The site on this ester cyclase, from Natrialbaceae, posed a problem of mixed chemistry. It was built largely of strands, on which threonine and serine hydroxyls alternated with small aliphatic side chains, and it was bordered by acidic residues. A binder had to cover the nonpolar patches while paying for any water it stripped from the polar groups between them. All structures and outcomes here were computed, and none was measured in an assay.

The target sequence: MSGLETEKELAEEFVLAAFEKDDRRTIRRMLTSDALVYTPNVPGPGLDVDEFESQILDAFHGAFPDLSIAVESLVSEGATVVCRFTMTGTHEGVFRGIEPSGETVLVTGVVELRLTGSGIADVWQTTDSLALLEQIAAYDHENVRGERGS

The starting design, an 82-residue minibinder: SEEKERKKMRELLEIFVRFIKKAAKAGDKERTLELVKEGLRFFKYKFKRNGEAAKKAARKFLEELAKDEELKEIAEKALKLL

Here is the predicted structure of the unmutated complex.
Amino acid sequence: MSGLETEKELAEEFVLAAFEKDDRRTIRRMLTSDALVYTPNVPGPGLDVDEFESQILDAFHGAFPDLSIAVESLVSEGATVVCRFTMTGTHEGVFRGIEPSGETVLVTGVVELRLTGSGIADVWQTTDSLALLEQIAAYDHENVRGERGS
Amino acid sequence: SEEKERKKMRELLEIFVRFIKKAAKAGDKERTLELVKEGLRFFKYKFKRNGEAAKKAARKFLEELAKDEELKEIAEKALKLL
Repeated sequence: MSGLETEKELAEEFVLAAFEKDDRRTIRRMLTSDALVYTPNVPGPGLDVDEFESQILDAFHGAFPDLSIAVESLVSEGATVVCRFTMTGTHEGVFRGIEPSGETVLVTGVVELRLTGSGIADVWQTTDSLALLEQIAAYDHENVRGERGS
Repeated sequence: SEEKERKKMRELLEIFVRFIKKAAKAGDKERTLELVKEGLRFFKYKFKRNGEAAKKAARKFLEELAKDEELKEIAEKALKLL
């Protein structure tokens, strides 16, 4: 990796491939063969790419088939790039035991990448799970000034 | 295509408008303002390759917000800054 722009572009590409486009071929091309993904939602030493796809990406894309991402911030220092993004979608599949609610979600996510000459070697990924669950579980105030169109 | 882009923009508008109206109805002025700013950034990002497209998307977003009486003043002020 040679420039701050290139590292930031790589992080943006990875986030879009993973969380908007569901582009598994691009993700696998960008990750090193022994890359690990860390996330608060899955305890343990880190997920390999197969586990990342089956435990994180399948869950998100299965529940929110229309995910859309906007990158809010990209910060690069040394071999580390941090990307903060906004993610939106519609709850149309089961997510963490919650049946599709039809509710829209609007949450923040963060990805931190460790880059090497052969690709992305570590990913730390998190999404604001409290906000997401609150939005789809609808701590619903059926009688409160409810925006029915919301 | 151009039609697909318009449909996606309408869907995104509805999402942001929904969250903004909810915050405004709750009386949370700070949250409301932050959501308007976030929406502006979101639309500018989705159309960043074309500066005119980015401005048009932001304008459309703000015009949709201006239809709500509670949000009209904020939206109109933001439109003047474009």

The binder met the site with its first two helices and the loop after them. Each candidate was compared with the parent sequence, meaning the best design up to that point.

The first candidate carried Y45N, in helix 2, where the tyrosine had hydrogen-bonded to target E12 and packed against E12, A70 and V71. Predicted affinity was much lower. The complex could not be modelled with confidence, so no new contacts could be read. Asparagine probably lacked the reach and surface to replace a ring and its distant hydroxyl.

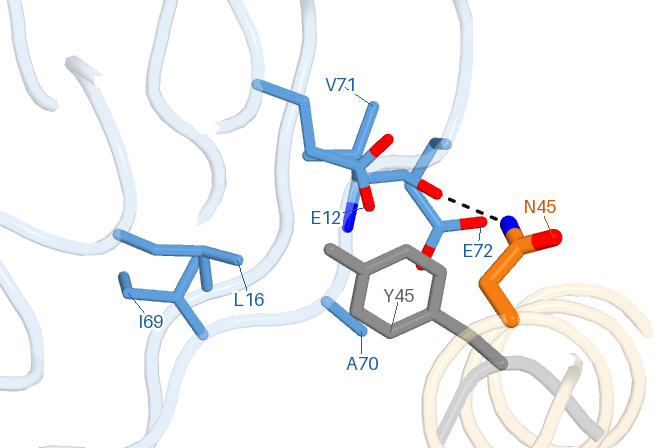
Y45N near target E12, A70 and V71, with the old side chain in gray, the new one in orange and target residues in blue. Each close-up shows one of several predicted models, with close polar atoms joined by dashes; the text follows the consensus of the predictions, so the two can differ.

K8R+F16K changed helix 1, where K8 had grazed target S68 and F16 had rested on target L106. The pair was predicted to weaken binding. R8 only brushed target D66, L67 and S68, while K16 traded the leucine contact for a hydrogen bond to target T88. Binder F42 also came away from target I69, T86 and T88. Lost nonpolar packing was a plausible cause, though neither mutation was tested alone.

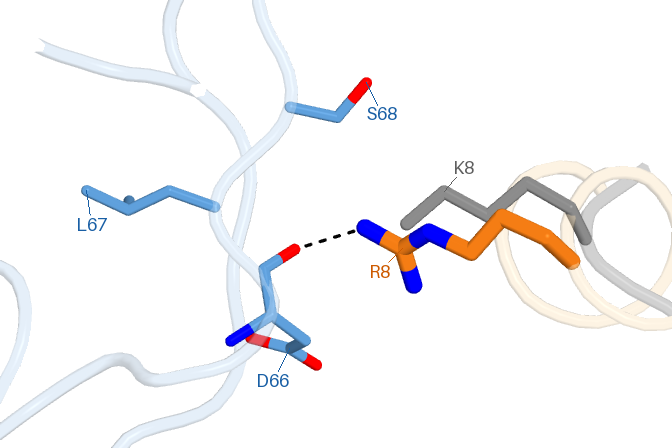
K8R beside target D66, L67 and S68.

L12F altered a helix 1 leucine that had made only glancing contact with target S68 and T88. Predicted affinity fell sharply, and the model gave no reliable placement of the binder. A rigid ring may have been too large for this spot, with nothing to offer the two hydroxyls.

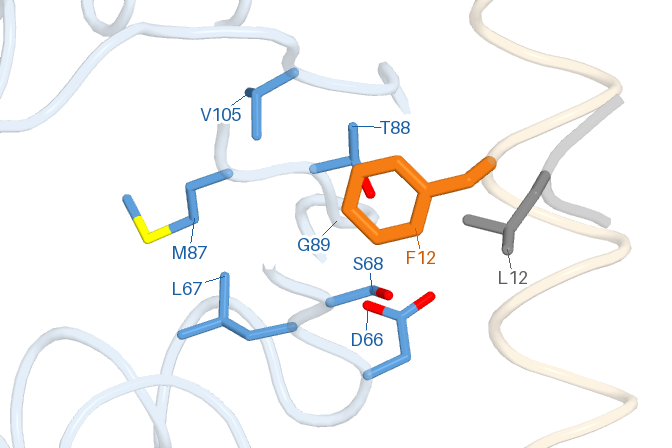
L12F laid onto the parent's pose, near target S68, T88 and V105.

R18E+R41L replaced two arginines: R18 in helix 1 had lightly touched target T104, and R41 in helix 2 had formed a salt bridge with target E72. This candidate had lower predicted affinity. E18 hydrogen-bonded to T104 but sat close to the like charge of target E103, and L41 found no lasting partner. Binder K8 gained a hydrogen bond to the backbone of target D66. Either the repulsion or the missing salt bridge could have accounted for the loss.

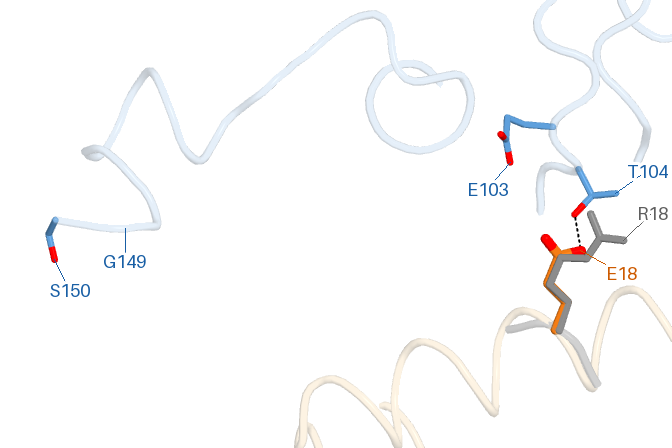
R18E beside target E103 and T104.

L12N returned to the leucine lying loosely against target S68 and T88. It was predicted to strengthen binding and entered the parent sequence. The asparagine hydrogen-bonded to both residues, suggesting that a compact amide suited these hydroxyls better than leucine or phenylalanine had. The surroundings shifted too: binder I15 reached target L106, F42 left target S68 and I69, and binder E11 came near the like charge of target D66.

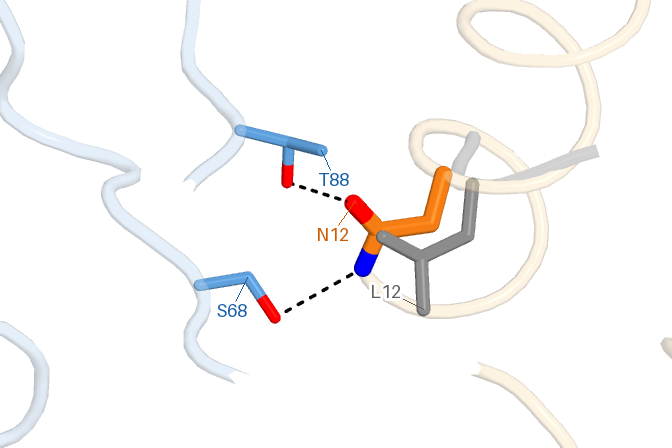
L12N with target S68 and T88.

In R41L+R49Y, the arginine paired with target E72 was changed along with a loop arginine that had no persistent target contact. Predicted binding was weaker. Neither new side chain engaged the target steadily, and binder E38 lost its hydrogen bond to target T86. Both candidates containing R41L had now fared worse, which pointed toward the salt bridge, although a second mutation accompanied it each time.

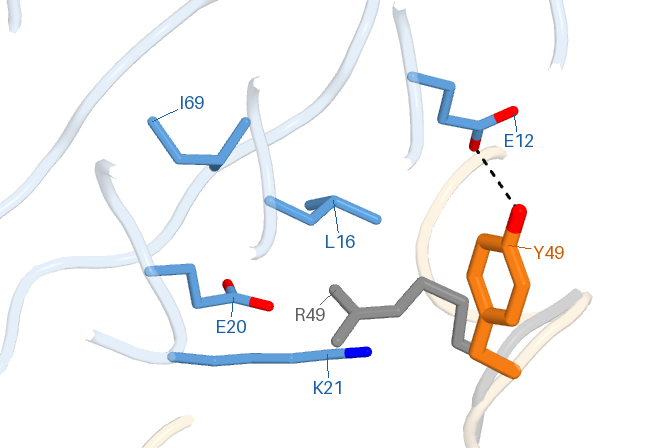
R49Y, with target E12, L16, E20, K21 and I69.

Next came R18K. In the current parent, the arginine formed a salt bridge with target E103 and a hydrogen bond with target T104. Predicted affinity rose, and the mutation was carried forward. Lysine preserved both interactions and added a hydrogen bond to the T104 backbone, while binder E38 now packed on target T86. The compact ammonium group perhaps fitted against the strand more easily than guanidinium, at no cost in charge.

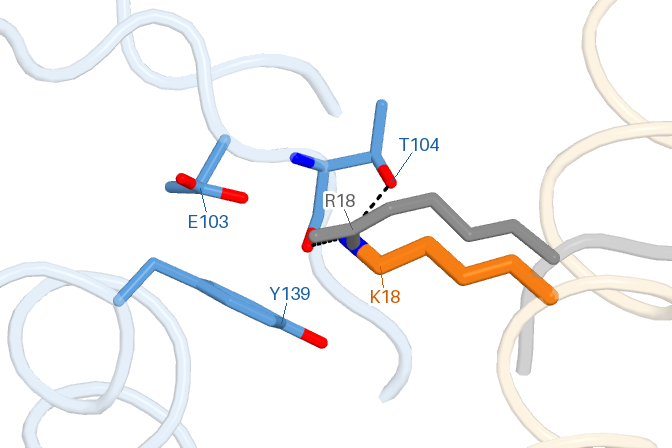
R18K with target E103, T104 and Y139.

K22V+E38D combined a helix 1 position that had no regular target partner with a helix 2 glutamate that hydrogen-bonded to and packed on target T86, close to the acidic E72. Together they were predicted to weaken binding. V22 stayed unengaged, D38 remained near E72 but lost T86, and binder F42 lost its packing on T86 as well. The shorter acid seemingly kept the repulsion without the compensation, though valine's poorer helix propensity could also have contributed.

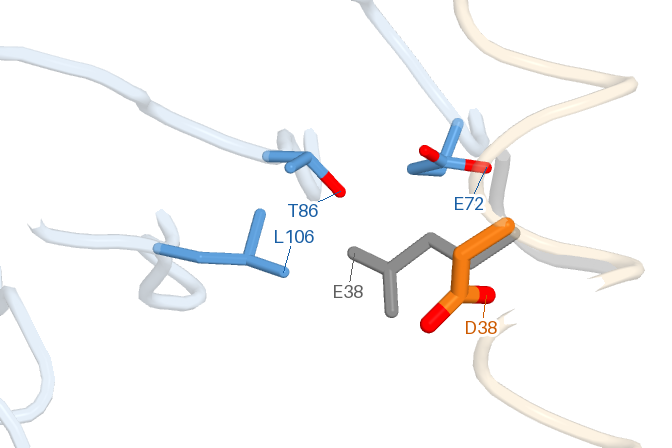
E38D near target E72, T86 and L106.

Y45D put an acid in place of the tyrosine that spanned target E12, A70 and V71. The result was a large drop in predicted affinity. Aspartate still touched A70 and V71 and hydrogen-bonded to the V71 backbone, but it now faced E12 with a like charge. Binder K18 lost its bond to the target T104 backbone, F42 left target T88, and R41 approached target R84. Repulsion probably compounded the loss of the ring.

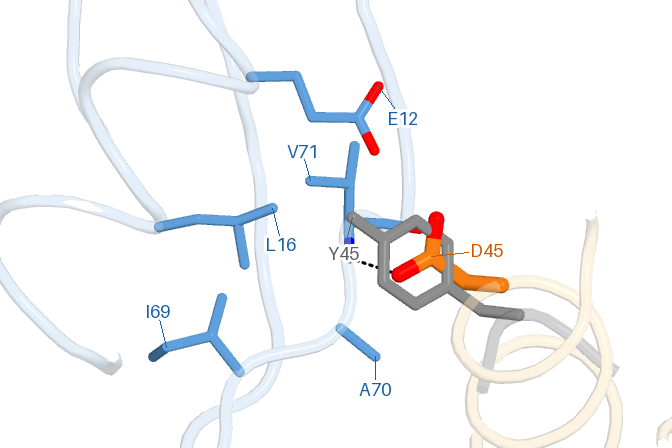
Y45D among target E12, L16, I69, A70 and V71.

E11K+L40I changed the helix 1 glutamate lying near target D66 and a helix 2 leucine with no sustained target contact. The pair was predicted to strengthen binding, and both mutations joined the parent sequence. K11 formed a salt bridge with D66 and a hydrogen bond with target T90, whereas I40 remained out of contact. The charge reversal offered the obvious explanation, but this candidate could not separate the two.

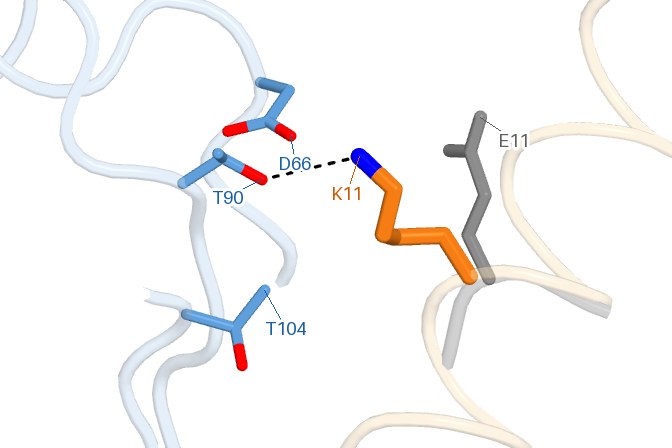
E11K with target D66, T90 and T104.

F19Y added a hydroxyl to the helix 1 ring that lay across target T104, V105, L106 and Q135. Predicted affinity was essentially unchanged, so the parent kept phenylalanine. Tyrosine retained the packing and hydrogen-bonded to the T104 backbone. That bond may only have repaid the cost of taking the hydroxyl out of water.

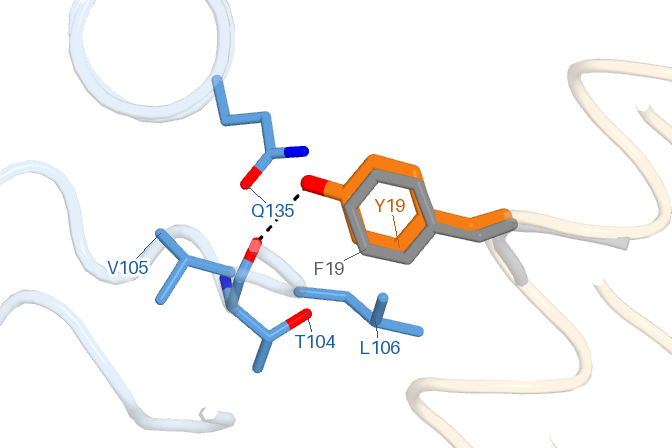
F19Y against target T104, V105, L106 and Q135.

A58Q lay in helix 3, where the alanine had made no steady contact with the target. Predicted affinity was lower. Glutamine made none either, yet binder K18 lost its hydrogen bonds to target T104 and E38 its packing on target T86. Meanwhile binder K8 paired with target E20, and Y45 touched target E72. Direct contacts did not explain the result; the larger residue may have nudged the helices.

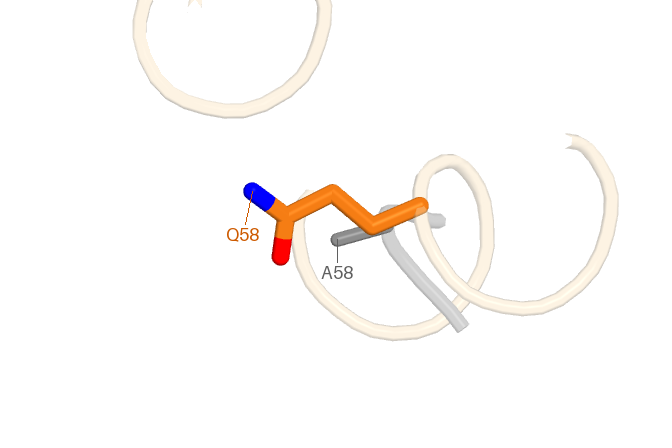
A58Q, with no target residue near enough to be drawn.

K8A trimmed the helix 1 lysine that skimmed target E20, D66, L67 and S68. This made little difference to predicted binding, and the parent stood. Alanine had no stable contact, and binder K11 lost its hydrogen bond to target T90, so neither that bond nor the long side chain appeared to contribute much.

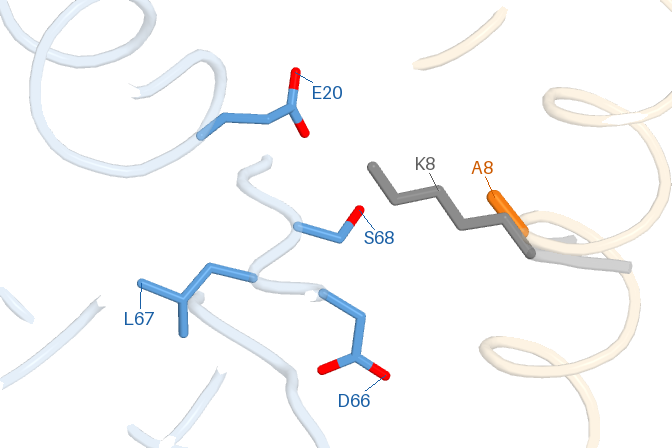
K8A near target E20, D66, L67 and S68.

Y45N was then tried on the current parent, whose tyrosine still bonded to target E12 and packed on E12, A70 and V71. Once more it was predicted to weaken binding greatly. This time contacts could be read: asparagine touched V71 and hydrogen-bonded to its backbone, but reached neither E12 nor A70. Binder K18 lost its target T104 backbone bond, E38 stopped packing on target T86, and R41 neared target R84. With a neutral residue faring badly too, charge alone seemed unable to explain Y45D; the missing ring and hydroxyl were the common factor.

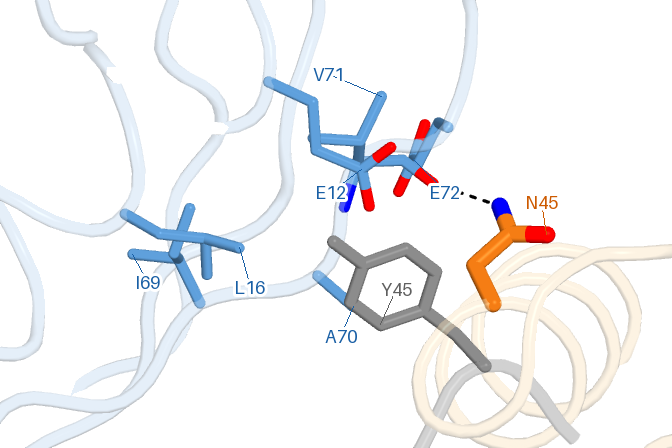
Y45N on the later parent, near target E12, A70, V71 and E72.

K11E reverted the lysine that was paired with target D66 and bonded to target T90, leaving I40 in place. Predicted affinity stayed about level, and the parent retained K11. The glutamate lost both interactions and again sat near the negative charge of D66. The salt bridge therefore seemed worth little, perhaps because water screened it. The earlier gain may have owed more to L40I, for reasons the target contacts did not reveal.

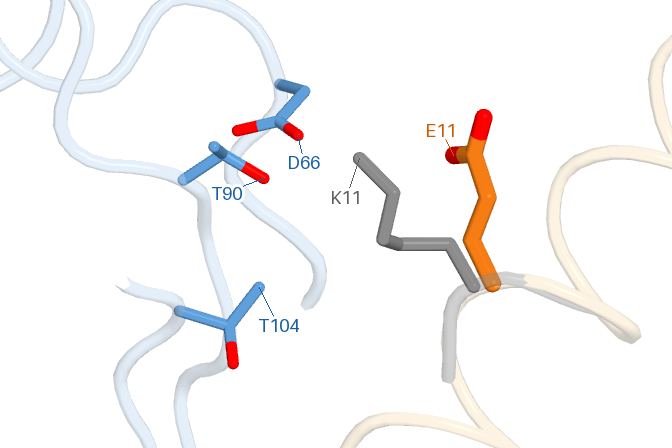
K11E with target D66, T90 and T104.

K8E+K11V removed both the lysine skirting target E20 and S68 and the one engaging target D66 and T90. No appreciable change in binding was predicted, and neither mutation was kept. E8 hydrogen-bonded to S68 while lying near the like charge of E20, and V11 only brushed D66 and T90. This end of helix 1 appeared tolerant of quite different side chains.

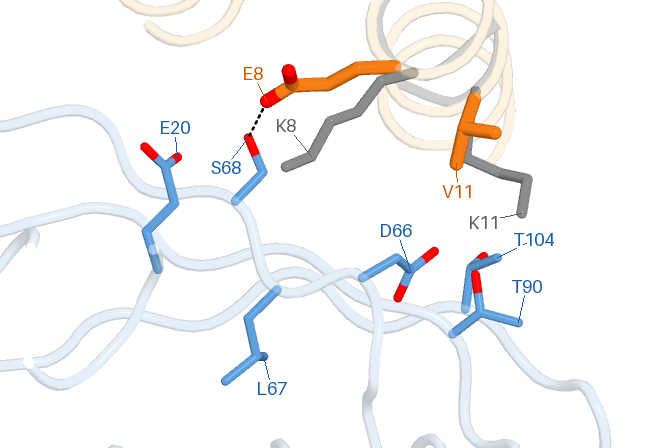
K8E+K11V near target E20, D66, S68 and T90.

The best design overall was thus the parent carrying E11K+L12N+R18K+L40I. Its interface was modelled with confidence, and its predicted affinity was much higher than that of the starting design.

Its sequence: SEEKERKKMRKNLEIFVKFIKKAAKAGDKERTLELVKEGIRFFKYKFKRNGEAAKKAARKFLEELAKDEELKEIAEKALKLL

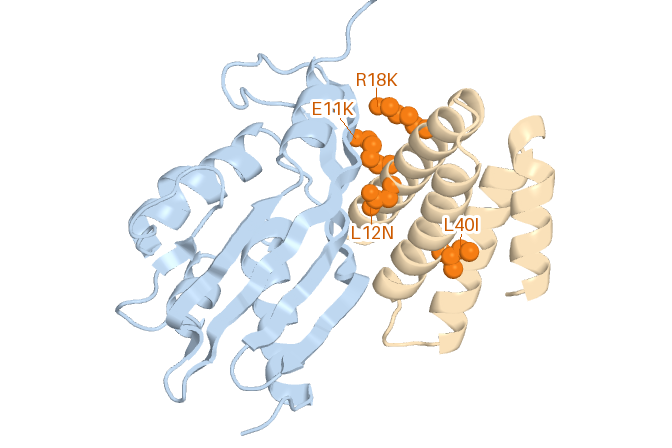
The whole final complex, with the target pale blue, the binder pale orange and side chains that differ from the start as orange spheres.

For this target, the predictions favored aromatic packing supported by well-placed polar groups. The clearest requirement was tyrosine at binder position 45, covering target A70 and V71 and reaching E12. Position 12 did best with a small amide for target S68 and T88, and position 18 with lysine for target E103 and T104. Position 19 accepted phenylalanine or tyrosine. Paired mutations suggested, less firmly, keeping F16 on target L106, E38 on target T86 and R41 on target E72. Binder I15 and F42 supplied further packing, and K46 and K48 paired with target E20 and E12 respectively, but none of these was varied.

The predictions argued against short polar residues at binder position 45, a bulky ring at 12 and, tentatively, an acid at 18. Positions 8 and 11 left room for choice, even where a salt bridge could form. Residues away from the target still called for care: the modelled results favored alanine over glutamine at 58 and possibly isoleucine over leucine at 40.